The target was the DNA-binding-domain-containing protein of the methylated-DNA-[protein]-cysteine S-methyltransferase type from Actinomycetes, possibly just one domain of it. The site was a patch of helices and adjoining loops, and the binder was an 85-residue miniprotein.

Target sequence: MDDGYTDRVLDLVERIPPGQVLSYGAIAEILGEGGPRQVGRVMAMDGGAVAWWRVVRADGSLTAAHGMGAQEHYAEEGTPMRASGHAVDMSRALWQYRD

Starting binder sequence: GIEEYEYIFEFPSGKKETVTLSVSDDELEVYNDKMLAIIALNNLVNFYGYFKGNKKVFKNTKKFLKLIKSGNKKEFLKELEEVMQ

Computed backbone of the complex, before any changes:
């Protein structure tokens, strides 16, 4: 059961365009199953195989699972950041998922 | 609040690396001690592969994640140190 859910979460994350992000809650809403906590567990355990930096909290803040490398990915991809530089600017970076 | 968790990992050579996780209270409701340890080991891979720019480590990320998830901590540290040389 967790294997199938994990695959669905990771497949969606792989589709997030560079420079854009989704929140844990948005992923859960798109999939129609689970919640932000369950998505967070998937990303903590298996997220290293996909573009893990493109999944953030609803306010754009990072989690323990992001580690030190996320900021350089945002710089490379041109991801809109809040003025502090420590969180993603969700108003500009949130992927407008369709389908 | 935020709590800091410190993990010290010793490589076969005797070299030690410290990973500090800054964990919020809502994350503690989701991550148990085992998951936090896994996150710390993953942080170590990201540190050497991405932050330090070691291309061999980066290339082997999927292998390292598999070793970490299977509980093979000693083998993971051995393989990581070998790749970094």
């Amino acid at each position: 059961m967790d294997d199938g859910y994990t695959d669905r979460v990771l497949d969606l994350v792989e589709r997030i365009p560079p420079g854009q992000v989704l929140s844990y809650g948005a992923i859960a809403e798109i999939l129609g199953e689970g919640g932000p906590r369950q998505v967070g567990r998937v990303m903590a355990m298996d997220g290293g195989a996909v573009a893990w930096w493109r999944v953030v909290r609803a306010d754009g803040s990072l989690t323990a699972a992001h580690g030190m490398g996320a900021q350089e990915h945002y710089a490379e991809e041109g991801t809109p950041m809040r003025a502090s530089g420590h969180a993603v600017d969700m108003s500009r970076a949130l992927w407008q998922y369709r389908d | 609040g935020i709590e800091e968790y410190e993990y010290i990992f010793e490589f076969p050579s005797g070299k030690k690396e410290t990973v500090t996780l800054s964990v919020s209270d809502d994350e503690l409701e989701v991550y148990n001690d085992k998951m936090l340890a896994i996150i710390a080991l993953n942080n170590l891979v990201n540190f050497y592969g991405y932050f330090k720019g070691n291309k061999k480590v980066f290339k082997n990320t999927k292998k390292f994640l598999k070793l970490i998830k299977s509980g093979n901590k000693k083998e993971f540290l051995k393989e990581l140190e070998e790749v970094m040389q």

The site included the target's basic R37, R41 and R57, a stretch from M43 to W53 rich in alanine and glycine, and a loop from T63 to G69. All structures and outcomes here came from computer prediction, with nothing measured at the bench.

The first candidate changed the binder's N to M at position 46, in helix 2, and K to W at position 69, in helix 3. The starting binder had no reliable placement on the target, so its residues had no assignable contacts. Computed binding went down, and the placement stayed uncertain.

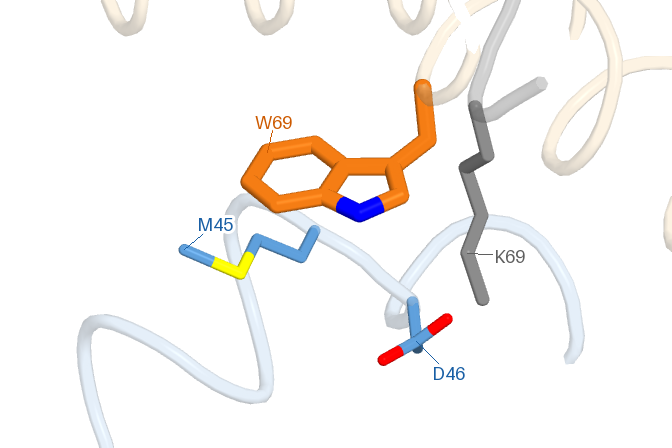
K to W at position 69 is shown near target M45 and D46, with the old side chain gray, the new one orange and target residues blue. Throughout, dashed lines are the polar contacts of just the one model drawn; the text counts only contacts that most of the models share.

Two helix 3 lysines were changed next, K to V at position 62 and K to H at position 69. The pair was computed to be unfavorable, with no dependable complex to explain why.

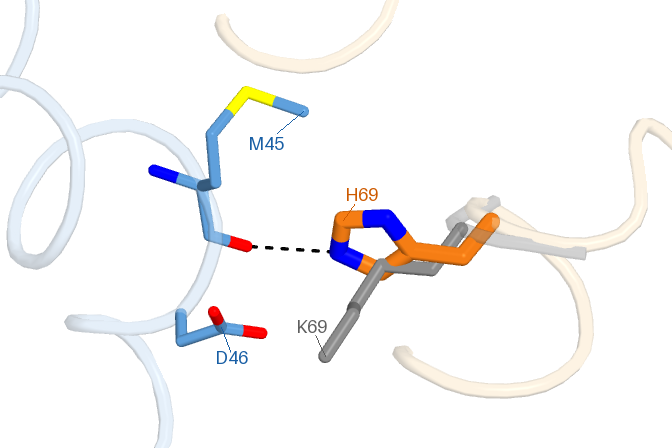
K to H at position 69 is shown with target M45 and D46.

E to Q at position 27, in helix 1, came with Y to N at position 50, in helix 2. Computed binding fell below that of the start, and the binder remained unplaced.

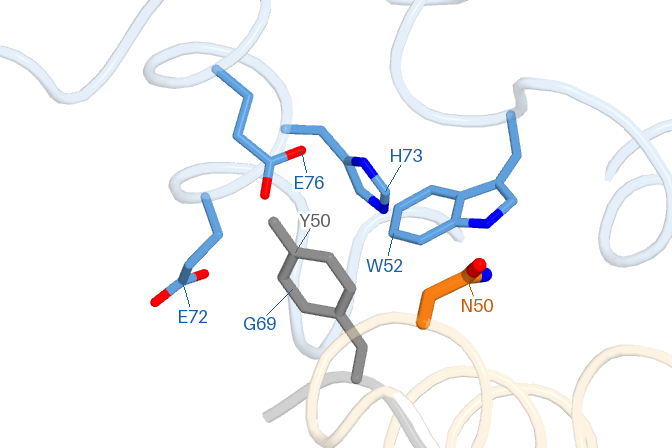
Y to N at position 50 is shown with target W52, E72 and H73.

Within helix 2, M to R at position 35 was paired with N to Q at position 43. This was computed to be unfavorable, again without interpretable contacts.

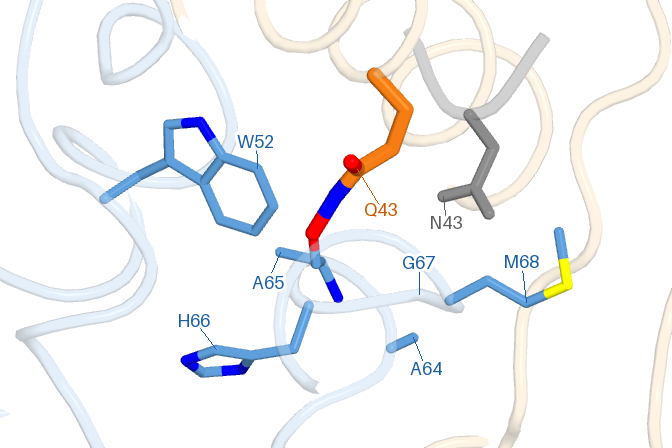
N to Q at position 43 is shown with target W52 and A64 through M68.

Another candidate combined E to F at position 27 with I to V at position 38, in helix 2. Computed binding went down and no clear arrangement emerged, leaving the start as the best design so far.

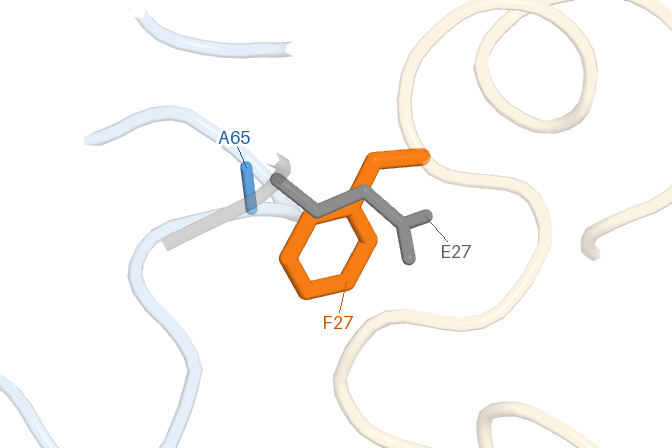
E to F at position 27 is shown near target A65, with the old binder superimposed on the new pose.

Helix 2 then received N to G at position 46 and F to N at position 51. Computed binding went up sharply, and the binder took a defined position. Its N51 hydrogen-bonded to the target's G69 backbone, E72 and H73, while G46 only grazed target G48 and W52. Glycine may have let the helix approach closely while asparagine supplied suitable polar groups, but their contributions could not be separated. Both were carried forward.

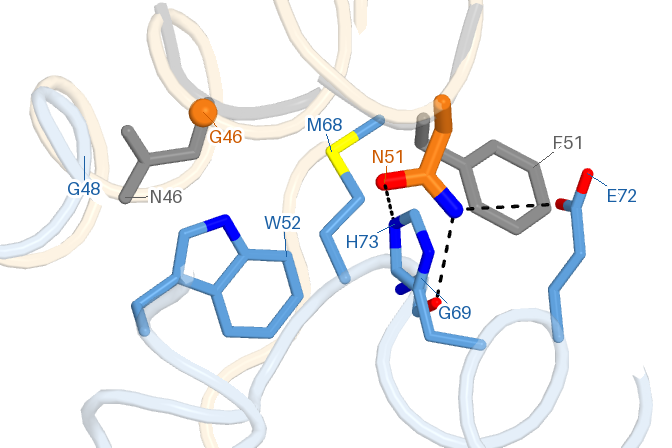
F to N at position 51 and N to G at position 46 are shown with target G48, W52, G69, E72 and H73, the old binder overlaid on the new pose.

On this background came I to E at position 38 and N to K at position 42. Binder I38 had rested against target M45, and N42 had hydrogen-bonded to the target backbone at M43, A44 and G48. Computed binding dropped steeply, and the defined placement was lost. Charges were probably hard to accommodate in so close a fit.

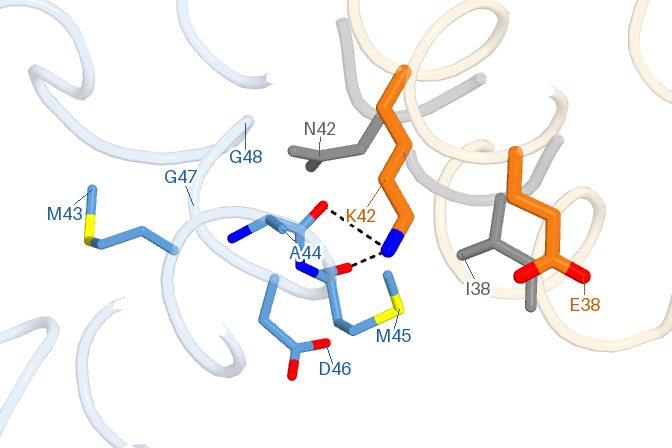
N to K at position 42 and I to E at position 38 are shown with target M43 through G48.

M to Y at position 35 was tried with N to Q at position 51. The methionine had brushed target R41 and M45, and the asparagine had bonded to target G69, E72 and H73. The pair was computed to be strongly unfavorable, with no reliable docking. Glutamine's extra methylene may have misplaced the amide, or the tyrosine may have crowded the interface.

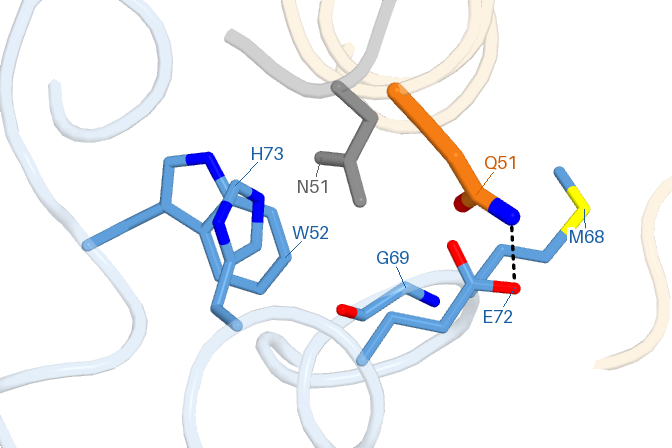
N to Q at position 51 is shown with target G69, E72 and H73.

N to Q at position 42 and N to M at position 51 replaced the asparagines that bonded around target A44 and G69, respectively. Computed binding went far down, and the binder no longer docked convincingly. Lengthening one amide and removing the other plausibly disrupted both sets of hydrogen bonds.

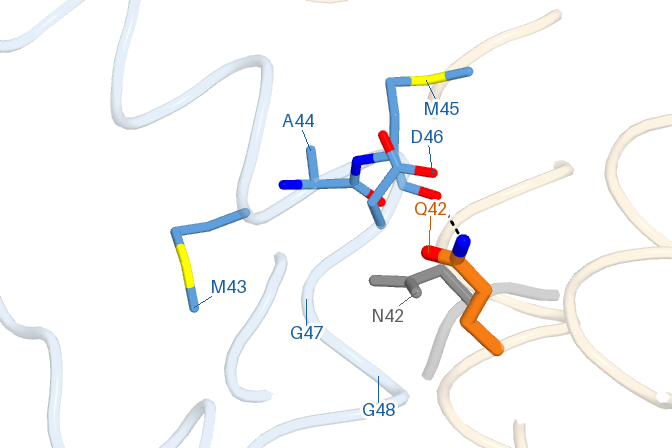
N to Q at position 42 is shown with target M43 through G48.

N to V at position 42 came with N to T at position 43. Like its neighbor, binder N43 had bonded to target backbone, in its case at A64, G67 and M68. This was computed to be very unfavorable and left the placement uncertain. The short, branched replacements probably could not reproduce the amides' bonds.

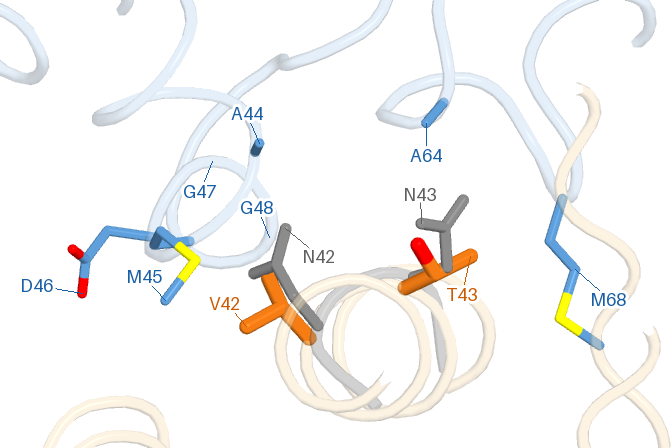
N to V at position 42 and N to T at position 43 are overlaid on the earlier pose, with target A44, G48, A64 and M68.

Next came V to E at position 30, in helix 1, and T to A at position 61, in helix 3. The valine had lacked a steady partner, and the threonine had touched target A49. Computed binding went up. Binder E30 formed a salt bridge with target R41 and lay against R37, while A61 kept the threonine's contact. Elsewhere, binder V19 reached target M68, and binder N42 added packing against target A44 and a bond to the G47 backbone. Charge complementarity seemed the likeliest cause, though neither substitution was tested alone. Both joined the best design so far.

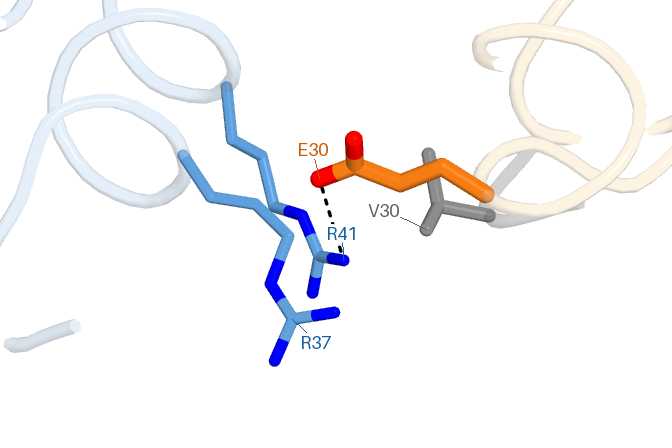
V to E at position 30 is shown with target R37 and R41.

L to I at position 44, in helix 2, accompanied G to R at position 46. The leucine had packed against target M68, and the glycine had skimmed target G48 and W52. Computed binding fell a long way. Binder R46 bonded to the target backbone at M43 and A65, but I44 lost its partner and N42 lost its bond to target M43. The bulky arginine may have made its contacts at the expense of better ones.

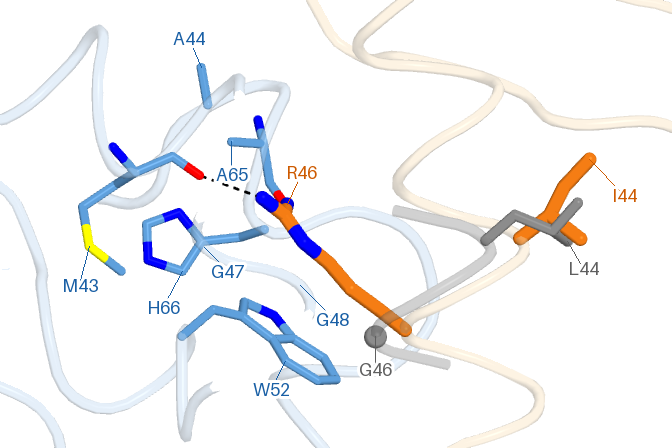
G to R at position 46 and L to I at position 44 are shown with target M43, G48, W52 and A65.

T to H at position 20, in strand 2, was combined with N to T at position 42. The former site had lightly touched target G67, and the latter had bonded to the target backbone at M43, A44, G47 and G48. The candidate was computed to be unfavorable. Binder H20 remained peripheral and T42 bonded only to target A44, suggesting that a hydroxyl could not replace the amide.

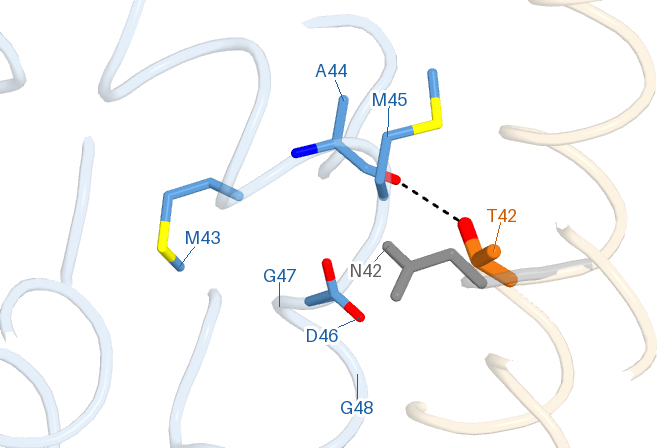
N to T at position 42 is shown with target M43 through G48.

Y to F at position 50 came with L to V at position 65, in helix 3. The tyrosine had lain against target A49, V50, A51 and W53 and bonded to the A49 backbone, while the leucine had covered target D46 and A49. Computed binding went down. Binder F50 kept the packing and added target W52 but lost the hydrogen bond, V65 no longer reached target A49, and binder N42 lost contacts too. The missing hydroxyl, the shorter side chain or both could have been responsible.

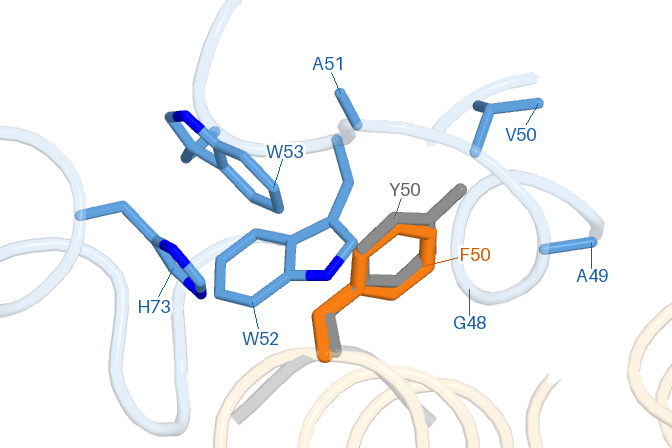
Y to F at position 50 is shown with target A49 through W53.

E to D at position 30 and A to S at position 61 altered the residues facing the target's R37 and R41 pair and its A49, respectively. They were computed to be unfavorable. Binder D30 made a salt bridge with target R37 instead of R41, while S61 still touched target A49. Since the charge was unchanged, glutamate's longer reach may have mattered.

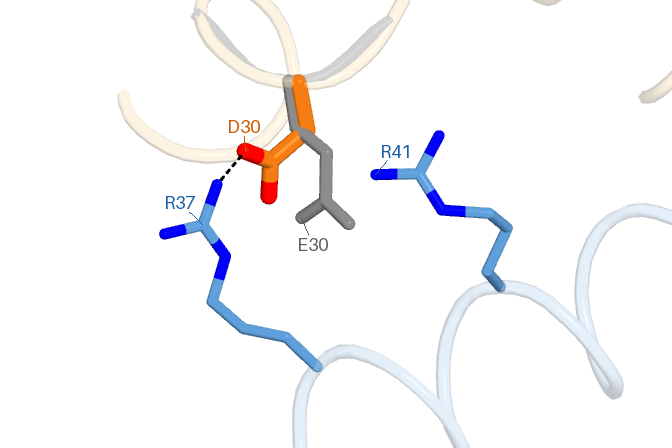
E to D at position 30 is shown with target R37 and R41.

I to Y at position 39, in helix 2, was paired with L to N at position 65. The isoleucine had sat against target A44 and A64, and the leucine against target D46 and A49. Computed binding dropped heavily. Binder Y39 added contact with target T63, and N65 traded its packing for a bond to the target's M45 backbone. Binder S24 and D26 let go of target R57 as other bonds formed, suggesting that the larger ring had shifted this end of the interface.

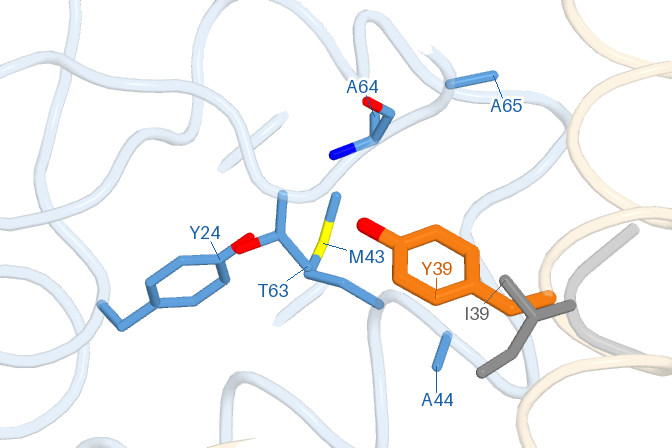
I to Y at position 39 is shown with target A44, T63 and A64.

In helix 1, E to Y at position 27 and E to R at position 30 replaced glutamates that had formed salt bridges with target R57 and R41, respectively. The result was computed to be strongly unfavorable, with no trustworthy placement. Removing acids and adding a positive charge opposite arginines probably spoiled the electrostatic match.

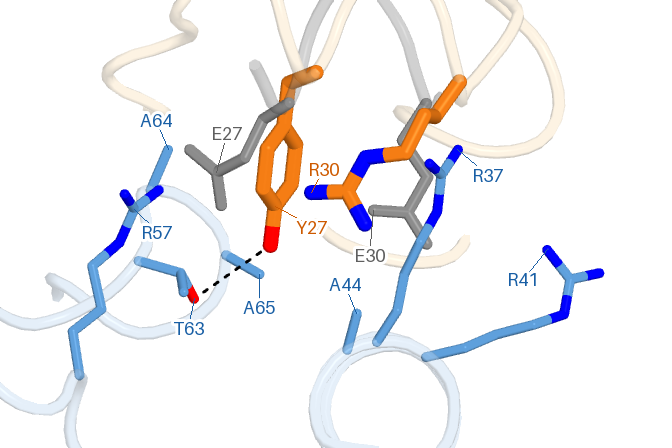
E to Y at position 27 and E to R at position 30 are shown with target R37, R41 and R57.

E to A at position 30 and Y to E at position 50 changed the partner of target R41 and the ring lying along target A49 to W53. Computed binding went down sharply. Binder A30 had no steady partner, E50 touched only target W53, and helix 3 lost some packing. Giving up both a salt bridge and a broad aromatic contact was the likely cost.

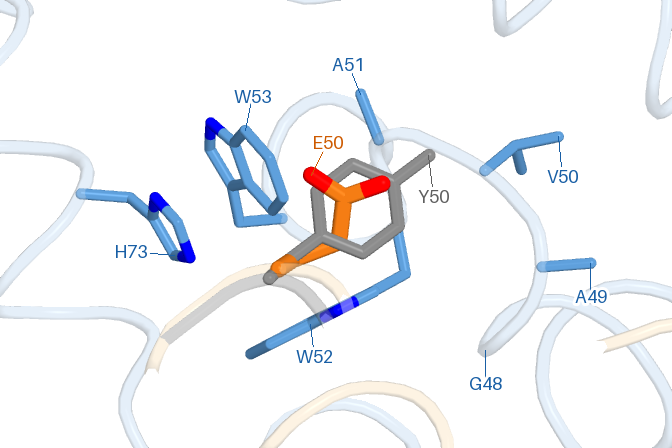
Y to E at position 50 is shown with target A49 through W53.

The best design overall carried V to E at position 30, N to G at position 46, F to N at position 51 and T to A at position 61. Its computed binding was far above that of the start, and its interface was predicted with confidence.

Final binder sequence: GIEEYEYIFEFPSGKKETVTLSVSDDELEEYNDKMLAIIALNNLVGFYGYNKGNKKVFKNAKKFLKLIKSGNKKEFLKELEEVMQ

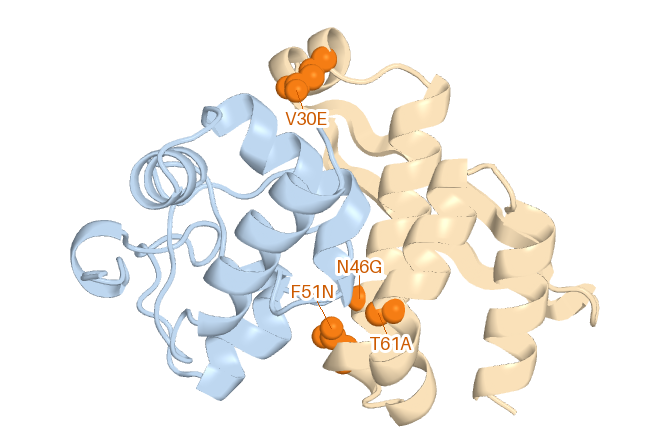
The final complex is shown with the target pale blue, the binder pale orange and side chains that differ from the start as orange spheres.

Against this target, the predictions favored a closely seated helix 2, with asparagines at binder positions 42, 43 and 51 bonding to target backbone and a glycine at 46. They favored a tyrosine at 50, offering both a ring and a hydroxyl. Nonpolar packing surrounded these residues: binder M35, I38 and I39 met target M45 or A44, binder L44 and F47 met target M68, and binder A61 and L65 met target A49. Acids at binder positions 26 and 27 matched target R57, and a glutamate at 30 reached target R41.

Because the substitutions came in pairs, each single-position preference remained an inference. With that caution, the predictions argued against replacing the interface asparagines, even with glutamine, adding bulk at 39 or 46, shortening or making polar the leucine at 65, removing the ring at 50, and stripping or reversing the negative charge that faced the target's arginines.